The target was a lipocalin-like domain-containing protein from Cytophagales.

Target sequence: MKRTFNTPLHYLASLLLLLSMFTYACGSKEGKVEGVNMLYGTESKMWKTRREEDASGDKVKQSSEQKQEELRFFANGQYVMTSPTESVNGKYTFDQAAKKITLTPDNGNTANTFDVVTLTDDRLTLRSPSGAELQLEAE

Starting nanobody binder, numbered sequentially along the chain: EVQLVESGGGLVQAGGSLRLFCAASGFTVSRYSFAWLRQAPGKRREWVALINVGGSTKYADSVKDRFTISRDNAKNTVSLQMNSLKPEDTAIYFCARLMMLIDDLWGQGTQVTVSS

A model of the two together, with the target as the first chain:
């Protein structure tokens, strides 16, 4: 071994430091995931983008159009997504145990499944398969 | 009426290159995030590449360093440059506009076939 000091001990100490740094980074992305009724409140709830992050955790710039996008969940299992130019309706399912939400548009587009990172009465964070995060806030 | 139309697909030998185009009408590509997705025969559709409004990109591991997504605001297009193509890249490729990271608009797709 190239190190002249108790080589196994140095490796163990270095590994522990790396593990600590990894656990801190992982913990920064965890959040509460409450029940599905937080998505829709009483009958429906509207969500707007507070922040988008790419897969590296860096803030993604939002256009003026993107800042006007709205996502509304309904108690009956429907969602509506609107922008200045479009409105898309669909159905959603929420897997509480897996912490996943699947959105299936009515227009025939492919269903989208997200990890639910955070769900409270006023915060919803979705992670896409690409690793990008969408941090939404309730109206 | 908003629309996306993919083009540029075709038959190419392994190791070759191909460039796909996605033409948008009824809206401006500079204001949205886009993804390329692909669906091979008998497989689920998978994302391939993403470009956000700020120009940051992300790629699936299987295509990283070989594919490049880009946006041309003057032509109102999004494109996918595909280099070092492999037979496993054979698929129908779809361009999708994203609203809140959800593909809300996509085209009919363009076939890419990579022969060995």
């Amino acid at each position: 071994m190239k190190r002249t000091f108790n080589t196994p001990l140095h490796y163990l100490a270095s590994l522990l430091l790396l593990l600590s740094m990894f656990t801190y980074a992982c913990g920064s992305k965890e959040g509460k995931v409450e029940g599905v009724n937080m998505l829709y409140g009483t009958e429906s709830k509207m969500w707007k983008t507070r922040r988008e992050e790419d897969a590296s955790g860096d803030k993604v710039k939002q256009s003026s159009e993107q800042k006007q996008e709205e996502l509304r969940f309904f108690a009956n299992g429907q969602y509506v997504m609107t922008s200045p130019t479009e409105s898309v309706n669909g159905k959603y399912t929420f897997d509480q145990a897996a912490k996943k939400i699947t959105l299936t548009p009515d227009n025939g587009n492919t269903a989208n499944t997200f990890d639910v990172v955070t769900l409270t009465d006023d915060r919803l964070t979705l992670r896409s398969p690409s690793g990008a995060e969408l941090q939404l806030e309730a109206e | 009426e908003v629309q996306l139309v993919e083009s540029g697909g075709g038959l190419v030998q392994a190791g070759g290159s191909l460039r796909l185009f996605c033409a948008a009408s009824g809206f401006t590509v500079s204001r949205y995030s886009f993804a390329w997705l692909r669906q091979a025969p008998g497989k689920r559709r998978e994302w391939v590449a993403l470009i956000n409004v700020g120009g940051s990109t992300k790629y699936a591991d299987s295509v990283k360093d070989r594919f490049t997504i880009s946006r041309d605001n003057a032509k109102n297009t999004v494109s996918l440059q595909m280099n070092s193509l492999k037979p496993e890249d054979t698929a129908i490729y779809f361009c999708a506009r994203l609203m809140m990271l959800i593909d809300d608009l996509w085209g009919q797709g363009t076939q890419v076939t990579v022969s060995s």

All structures and binding outcomes below were predicted by computer, not measured.

## Variant 1: D104H

The first swap replaced binder D104, a CDR3 residue that only grazed target M81, V88, N107 and N109. The modelled interaction got stronger, and D104H entered the parent sequence. H104 packed against target M81 and V88 and made a backbone hydrogen bond to N109, although binder M99 lost contact with target S83. A largely neutral ring probably suited this nonpolar patch better than a carboxylate.

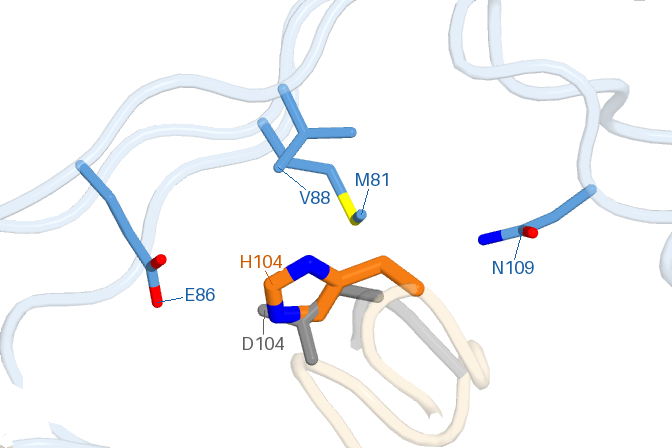
D104H, with the old side chain in gray, the new one in orange, and target M81, E86, V88 and N109 in blue. In every panel, a dashed line is a polar contact in that particular model; the text counts only contacts that most of the models share.

## Variant 2: M100V

Binder M100, in CDR3, lay against target K48, E69, E70, L71 and L134 and made a backbone hydrogen bond to E69. With valine there, the variant greatly underperformed in silico and was dropped. The binder adopted a different pose, in which V100 scarcely reached target E69. A short, branched side chain probably could not fill the space occupied by flexible methionine.

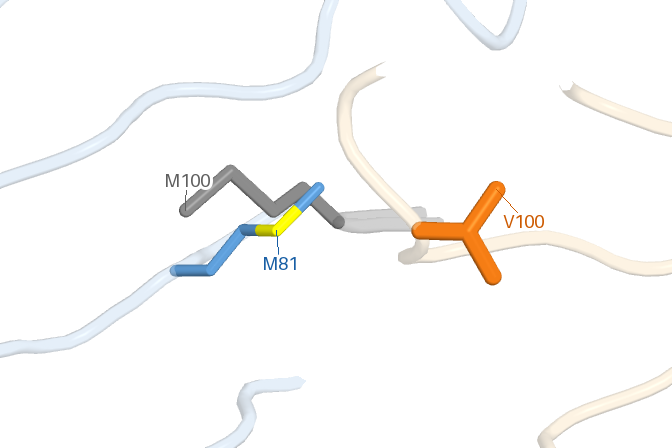
M100V and target M81, with the parent binder superposed on the variant's pose.

## Variant 3: I102R

Arginine replaced binder I102, a CDR3 residue resting on target M81, L103 and F114. The modelled interaction became much weaker, so isoleucine stayed. The binder could not be placed reliably, but the likely difficulty was the cost of burying a charge among hydrophobic side chains.

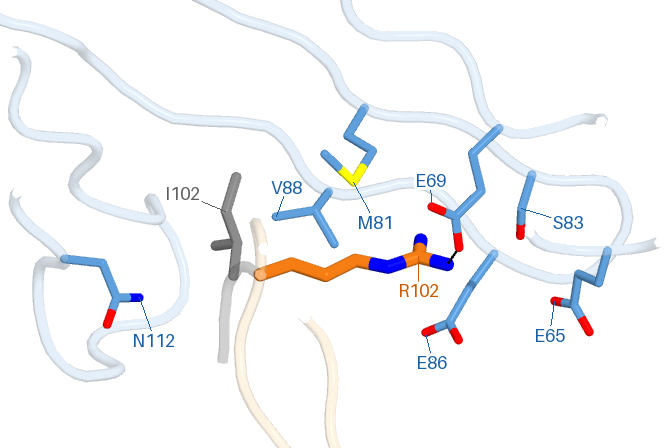
I102R, shown with target residues including E69, M81, E86 and N112.

## Variant 4: G54D

Binder G54, in CDR2, had no persistent target contact before its swap to aspartate. This variant underperformed the parent sequence in silico and was not kept. The aspartate packed against target K61 and hydrogen-bonded to its backbone. Elsewhere, binder D103 gained a backbone hydrogen bond to target N112, and binder Y32 lost contact with target E65. Adding negative charge near a target segment containing D54 and D58 may have outweighed the new bonds.

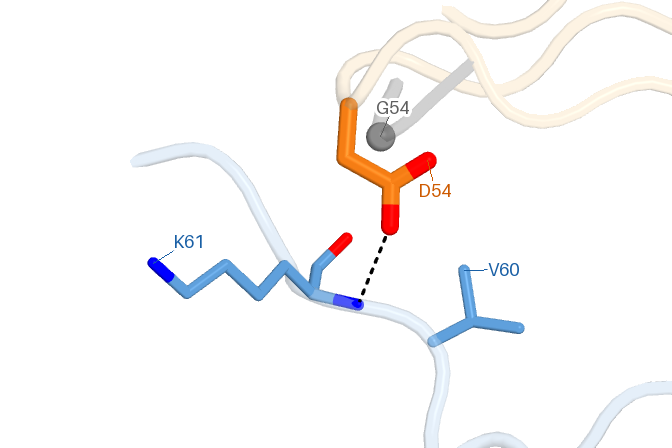
G54D beside target V60 and K61.

## Variant 5: M100V and I102L

Two CDR3 swaps were combined, at binder M100, which contacted target K48, E69 to L71 and L134, and at binder I102, which contacted target M81, L103 and F114. The pair underperformed by a wide margin in silico, and neither swap was retained. No dependable binding pose emerged. Because M100V had been very damaging alone, losing the methionine could have accounted for the result.

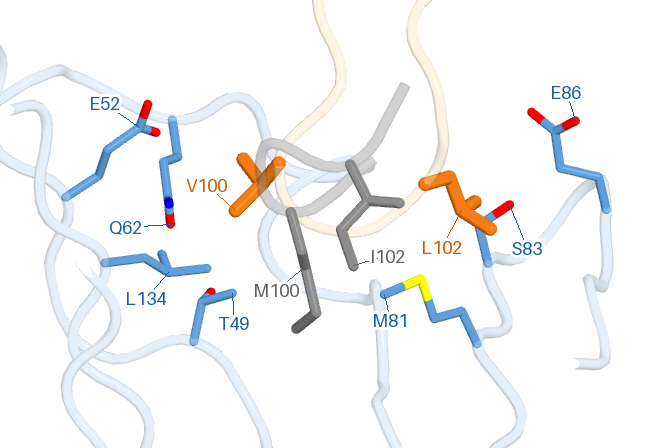
M100V and I102L, with target residues including E52, M81 and L134.

## Variant 6: G54Q

Glutamine replaced binder G54, the CDR2 glycine that lacked a stable partner on the target. The variant outperformed in silico and became the parent sequence. Q54 packed against target V60 and K61 and hydrogen-bonded to the K61 backbone. Binder W106 also gained contact with target G108, while binder S33 lost its hydrogen bond to target Q66 and binder V53 left target S63. Since aspartate had also bonded to that backbone, glutamine's advantage probably lay in its neutrality and its reach to V60.

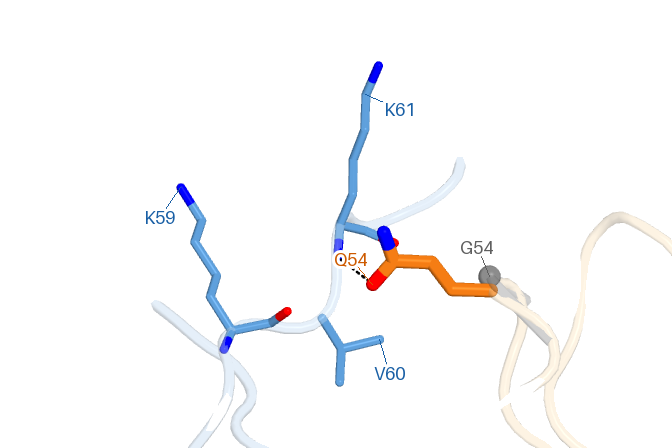
G54Q beside target K59, V60 and K61.

## Variant 7: M99H

Binder M99, in CDR3, sat against target E69, M81 and E86 and was changed to histidine. The modelled interaction weakened sharply, leaving the parent sequence as it was. With no trustworthy pose, new contacts could not be assigned. Histidine may have been too polar for a position beside target M81.

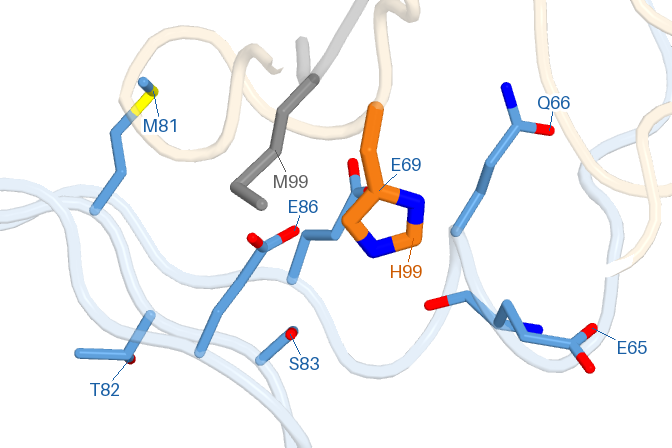
M99H superposed on the parent's pose, with target residues including E69, M81 and E86.

## Variant 8: I102L

This swap alone put leucine at binder I102, which by then touched target M81, N112 and F114. The modelled interaction was essentially unchanged, and the parent sequence kept isoleucine. L102 held those contacts and added target Y79 and L103. Binder M100 exchanged target K48 for M81, which binder H104 no longer touched. The site apparently tolerated another hydrophobic shape, pointing to M100V as the main liability in variant 5.

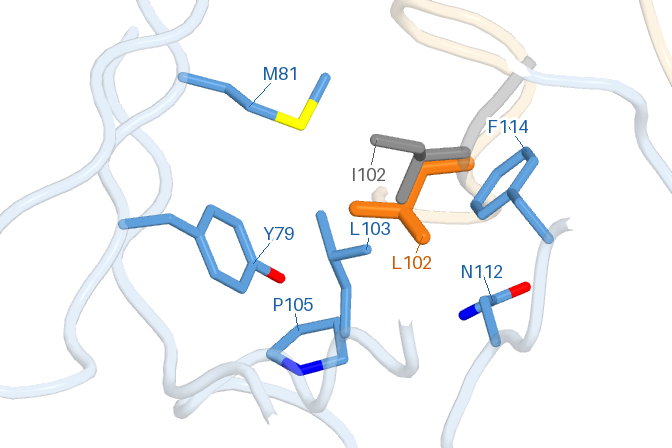
I102L among target Y79, M81, L103, P105, N112 and F114.

## Variant 9: S56R

Binder S56, in CDR2, made only glancing contact with target D54. Swapping it for arginine strengthened the modelled interaction, and S56R was carried forward. R56 formed a salt bridge with target D54 and a hydrogen bond to the backbone of target K59. Its length and positive charge probably let it engage groups that serine could hardly reach.

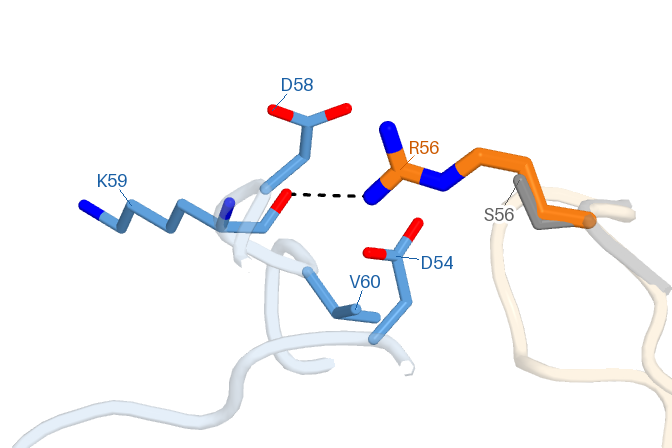
S56R beside target D54, D58, K59 and V60.

## Variant 10: I102V and D103P

Adjacent CDR3 residues were swapped together: binder I102, which lay on target M81, N112 and F114, and binder D103, which made backbone and side-chain hydrogen bonds to target N112. The variant outperformed the parent sequence in silico, and both swaps were kept. V102 preserved isoleucine's contacts, whereas P103 only brushed target N112. Binder S33 regained its hydrogen bond to target Q66, and binder M100 lost contact with target K48. These contacts did not readily explain the gain. Proline may have stiffened the loop in a favorable shape, but neither swap was tested alone.

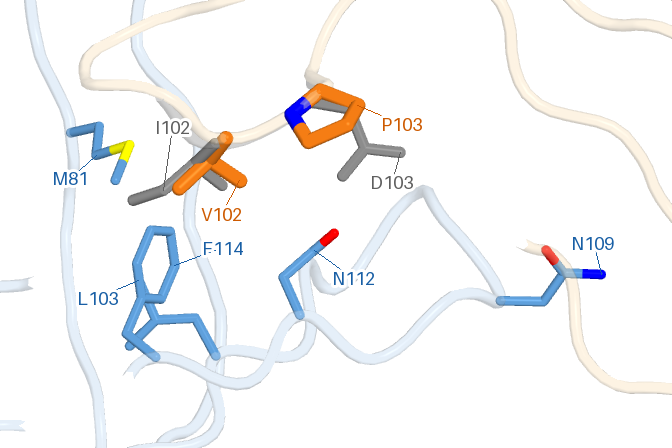
I102V and D103P with target M81, L103, N109, N112 and F114.

## Variant 11: L101A

Binder L101, a CDR3 residue in contact with target F114 and A132, was shortened to alanine. The modelled interaction got weaker, so leucine was retained. A101 touched target F114 and L134, while binder M100 lost its own contact with L134. A methyl group probably covered this hydrophobic surface less completely than leucine had.

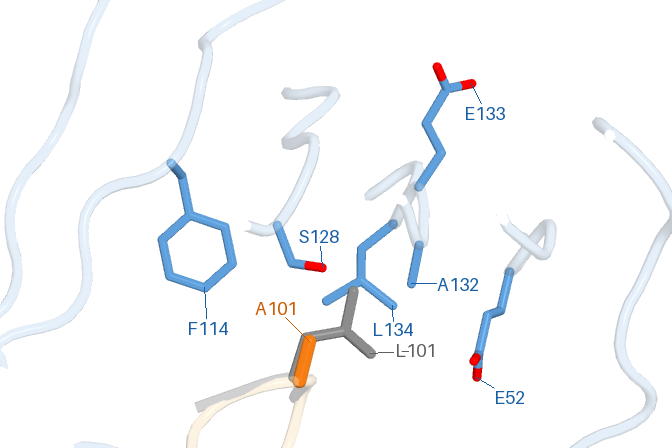
L101A with target residues including F114, A132 and L134.

## Variant 12: S33Q

In CDR1, binder S33 hydrogen-bonded to target Q66. Its glutamine variant underperformed severely in silico and was discarded. Q33 bonded to target E52 instead, and binder P103 gained packing against target N112. However, binder R31 lost its packing against target S63 and its hydrogen bonds to S63 and S64. The longer side chain may have pushed CDR1 away from that stretch of the target.

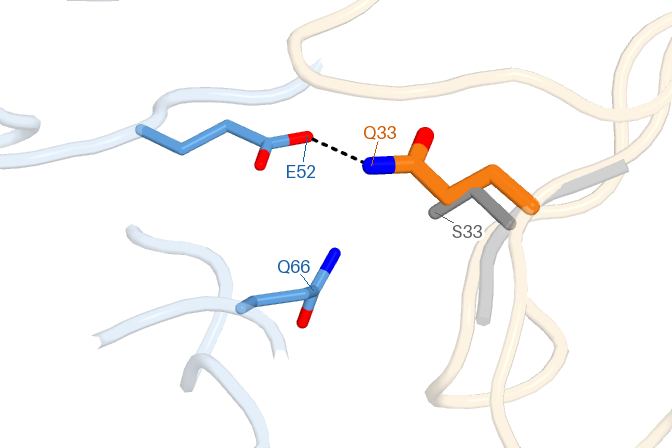
S33Q with target E52 and Q66.

## Variant 13: V53F

Phenylalanine replaced binder V53, which nestled against target Q62 and Q66 from CDR2. The result was a weaker modelled interaction, and valine stayed. F53 contacted target K61, Q62 and S63, while binder R31 lost its packing against S63 and binder L101 exchanged target F114 for E133. The bulky ring possibly crowded the neighboring CDR1 loop.

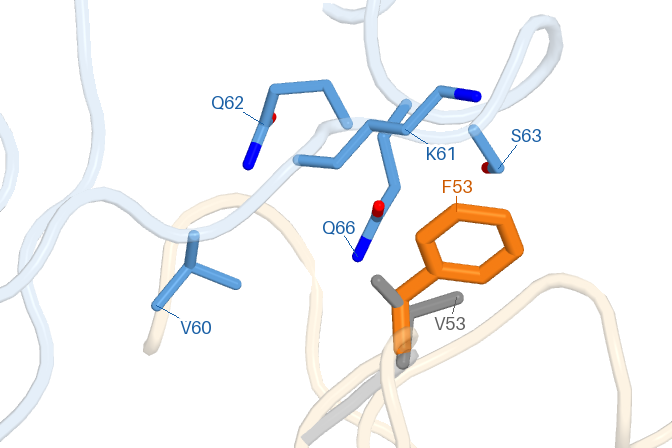
V53F beside target V60, K61, Q62, S63 and Q66.

## Variant 14: N52S

Binder N52, in CDR2, rested on target V60 and was swapped for serine. The modelled interaction became far weaker, and the swap was rejected. S52 hardly reached V60. Binder R31 lost packing against target S63 and its hydrogen bond to S64, and binder V53 left target Q66, although binder M100 regained target K48. Asparagine may therefore have helped position both CDR1 and CDR2.

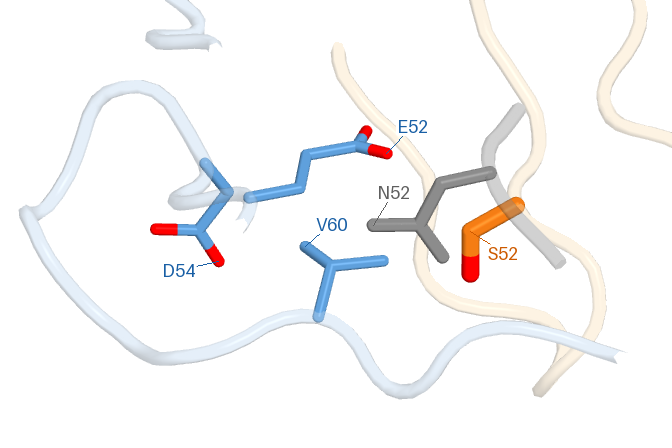
N52S with target E52, D54 and V60.

## Variant 15: M99F and V102W

Aromatic residues replaced two CDR3 side chains: binder M99, which touched target E69 and M81, and binder V102, which touched target M81, N112 and F114. The variant performed about as well as the parent sequence in silico and was not adopted. Both positions kept their partners, with F99 adding target T82 and W102 adding target I101, L103 and T113. Binder M100, L101 and P103 also gained contacts. Large hydrophobic groups seemed to fit without net benefit, though one swap could have offset the other.

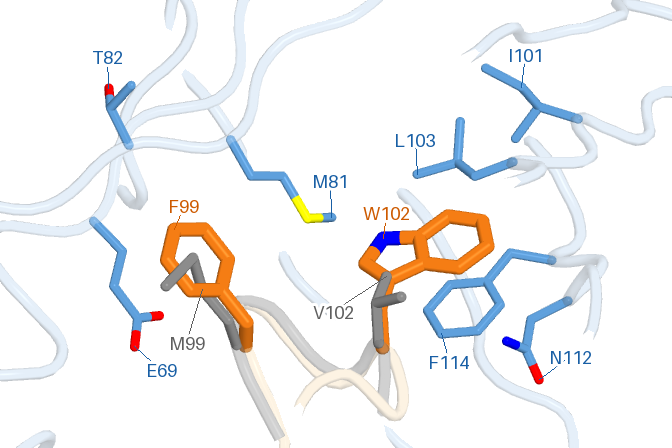
M99F and V102W with target residues including E69, M81, T82, L103 and F114.

## Variant 16: L98V and L101R

These CDR3 swaps changed binder L98, which skimmed target E69, and binder L101, which lay against target F114 and A132. Together they made the modelled interaction much weaker, and neither was kept. V98 had no lasting target contact, while R101 touched target F114 and formed a salt bridge with E52. Binder H104 and W106 gained contacts around target N107 to T110. Meanwhile, binder M100 lost its backbone hydrogen bond to target E69, and binder W47 and K58 lost target S130 and A55, respectively. Accommodating arginine on a hydrophobic surface may have shifted the interface, but its effect could not be separated from that of L98V.

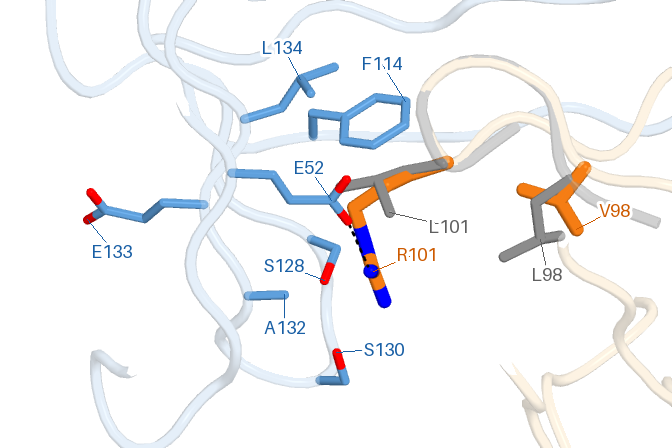
L98V and L101R with target residues including E52, F114, S130 and A132.

## The final design and what the predictions favored

The best design was variant 10, carrying G54Q, S56R, I102V, D103P and D104H. It far outperformed the starting nanobody in silico, and its interface was predicted with confidence.

Final sequence: EVQLVESGGGLVQAGGSLRLFCAASGFTVSRYSFAWLRQAPGKRREWVALINVQGRTKYADSVKDRFTISRDNAKNTVSLQMNSLKPEDTAIYFCARLMMLVPHLWGQGTQVTVSS

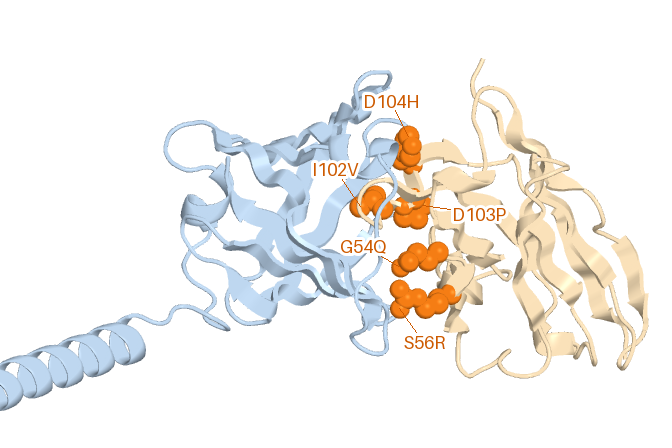
The whole final complex, with the target in pale blue, the binder in pale orange and side chains that differ from the start as orange spheres.

The predictions favored a hydrophobic CDR3 stretch, binder positions 99 to 102, lying across the target strands that bear L71, M81, F114 and L134. Methionine was preferred to valine at binder position 100, and leucine to alanine at 101. Position 102 accepted isoleucine or leucine and, alongside other swaps, valine or tryptophan. Histidine was preferred to aspartate at 104, and proline at 103 was favored together with V102.

Around this core, the predictions favored precisely sized, mostly polar side chains. Binder Q54 offered a neutral hydrogen bond to the target K61 backbone, and binder R56 a positive charge for target D54. Binder S33, N52 and V53 were best left unchanged, since each swap there also cost binder R31 contacts around target S63.

The changes to avoid in the binder, by these predictions, were arginine at 102, histidine at 99, aspartate at 54, the L98V and L101R pair, added bulk at 33 or 53, and shorter side chains at 52, 100 or 101. Extra contacts alone did not guarantee stronger predicted binding.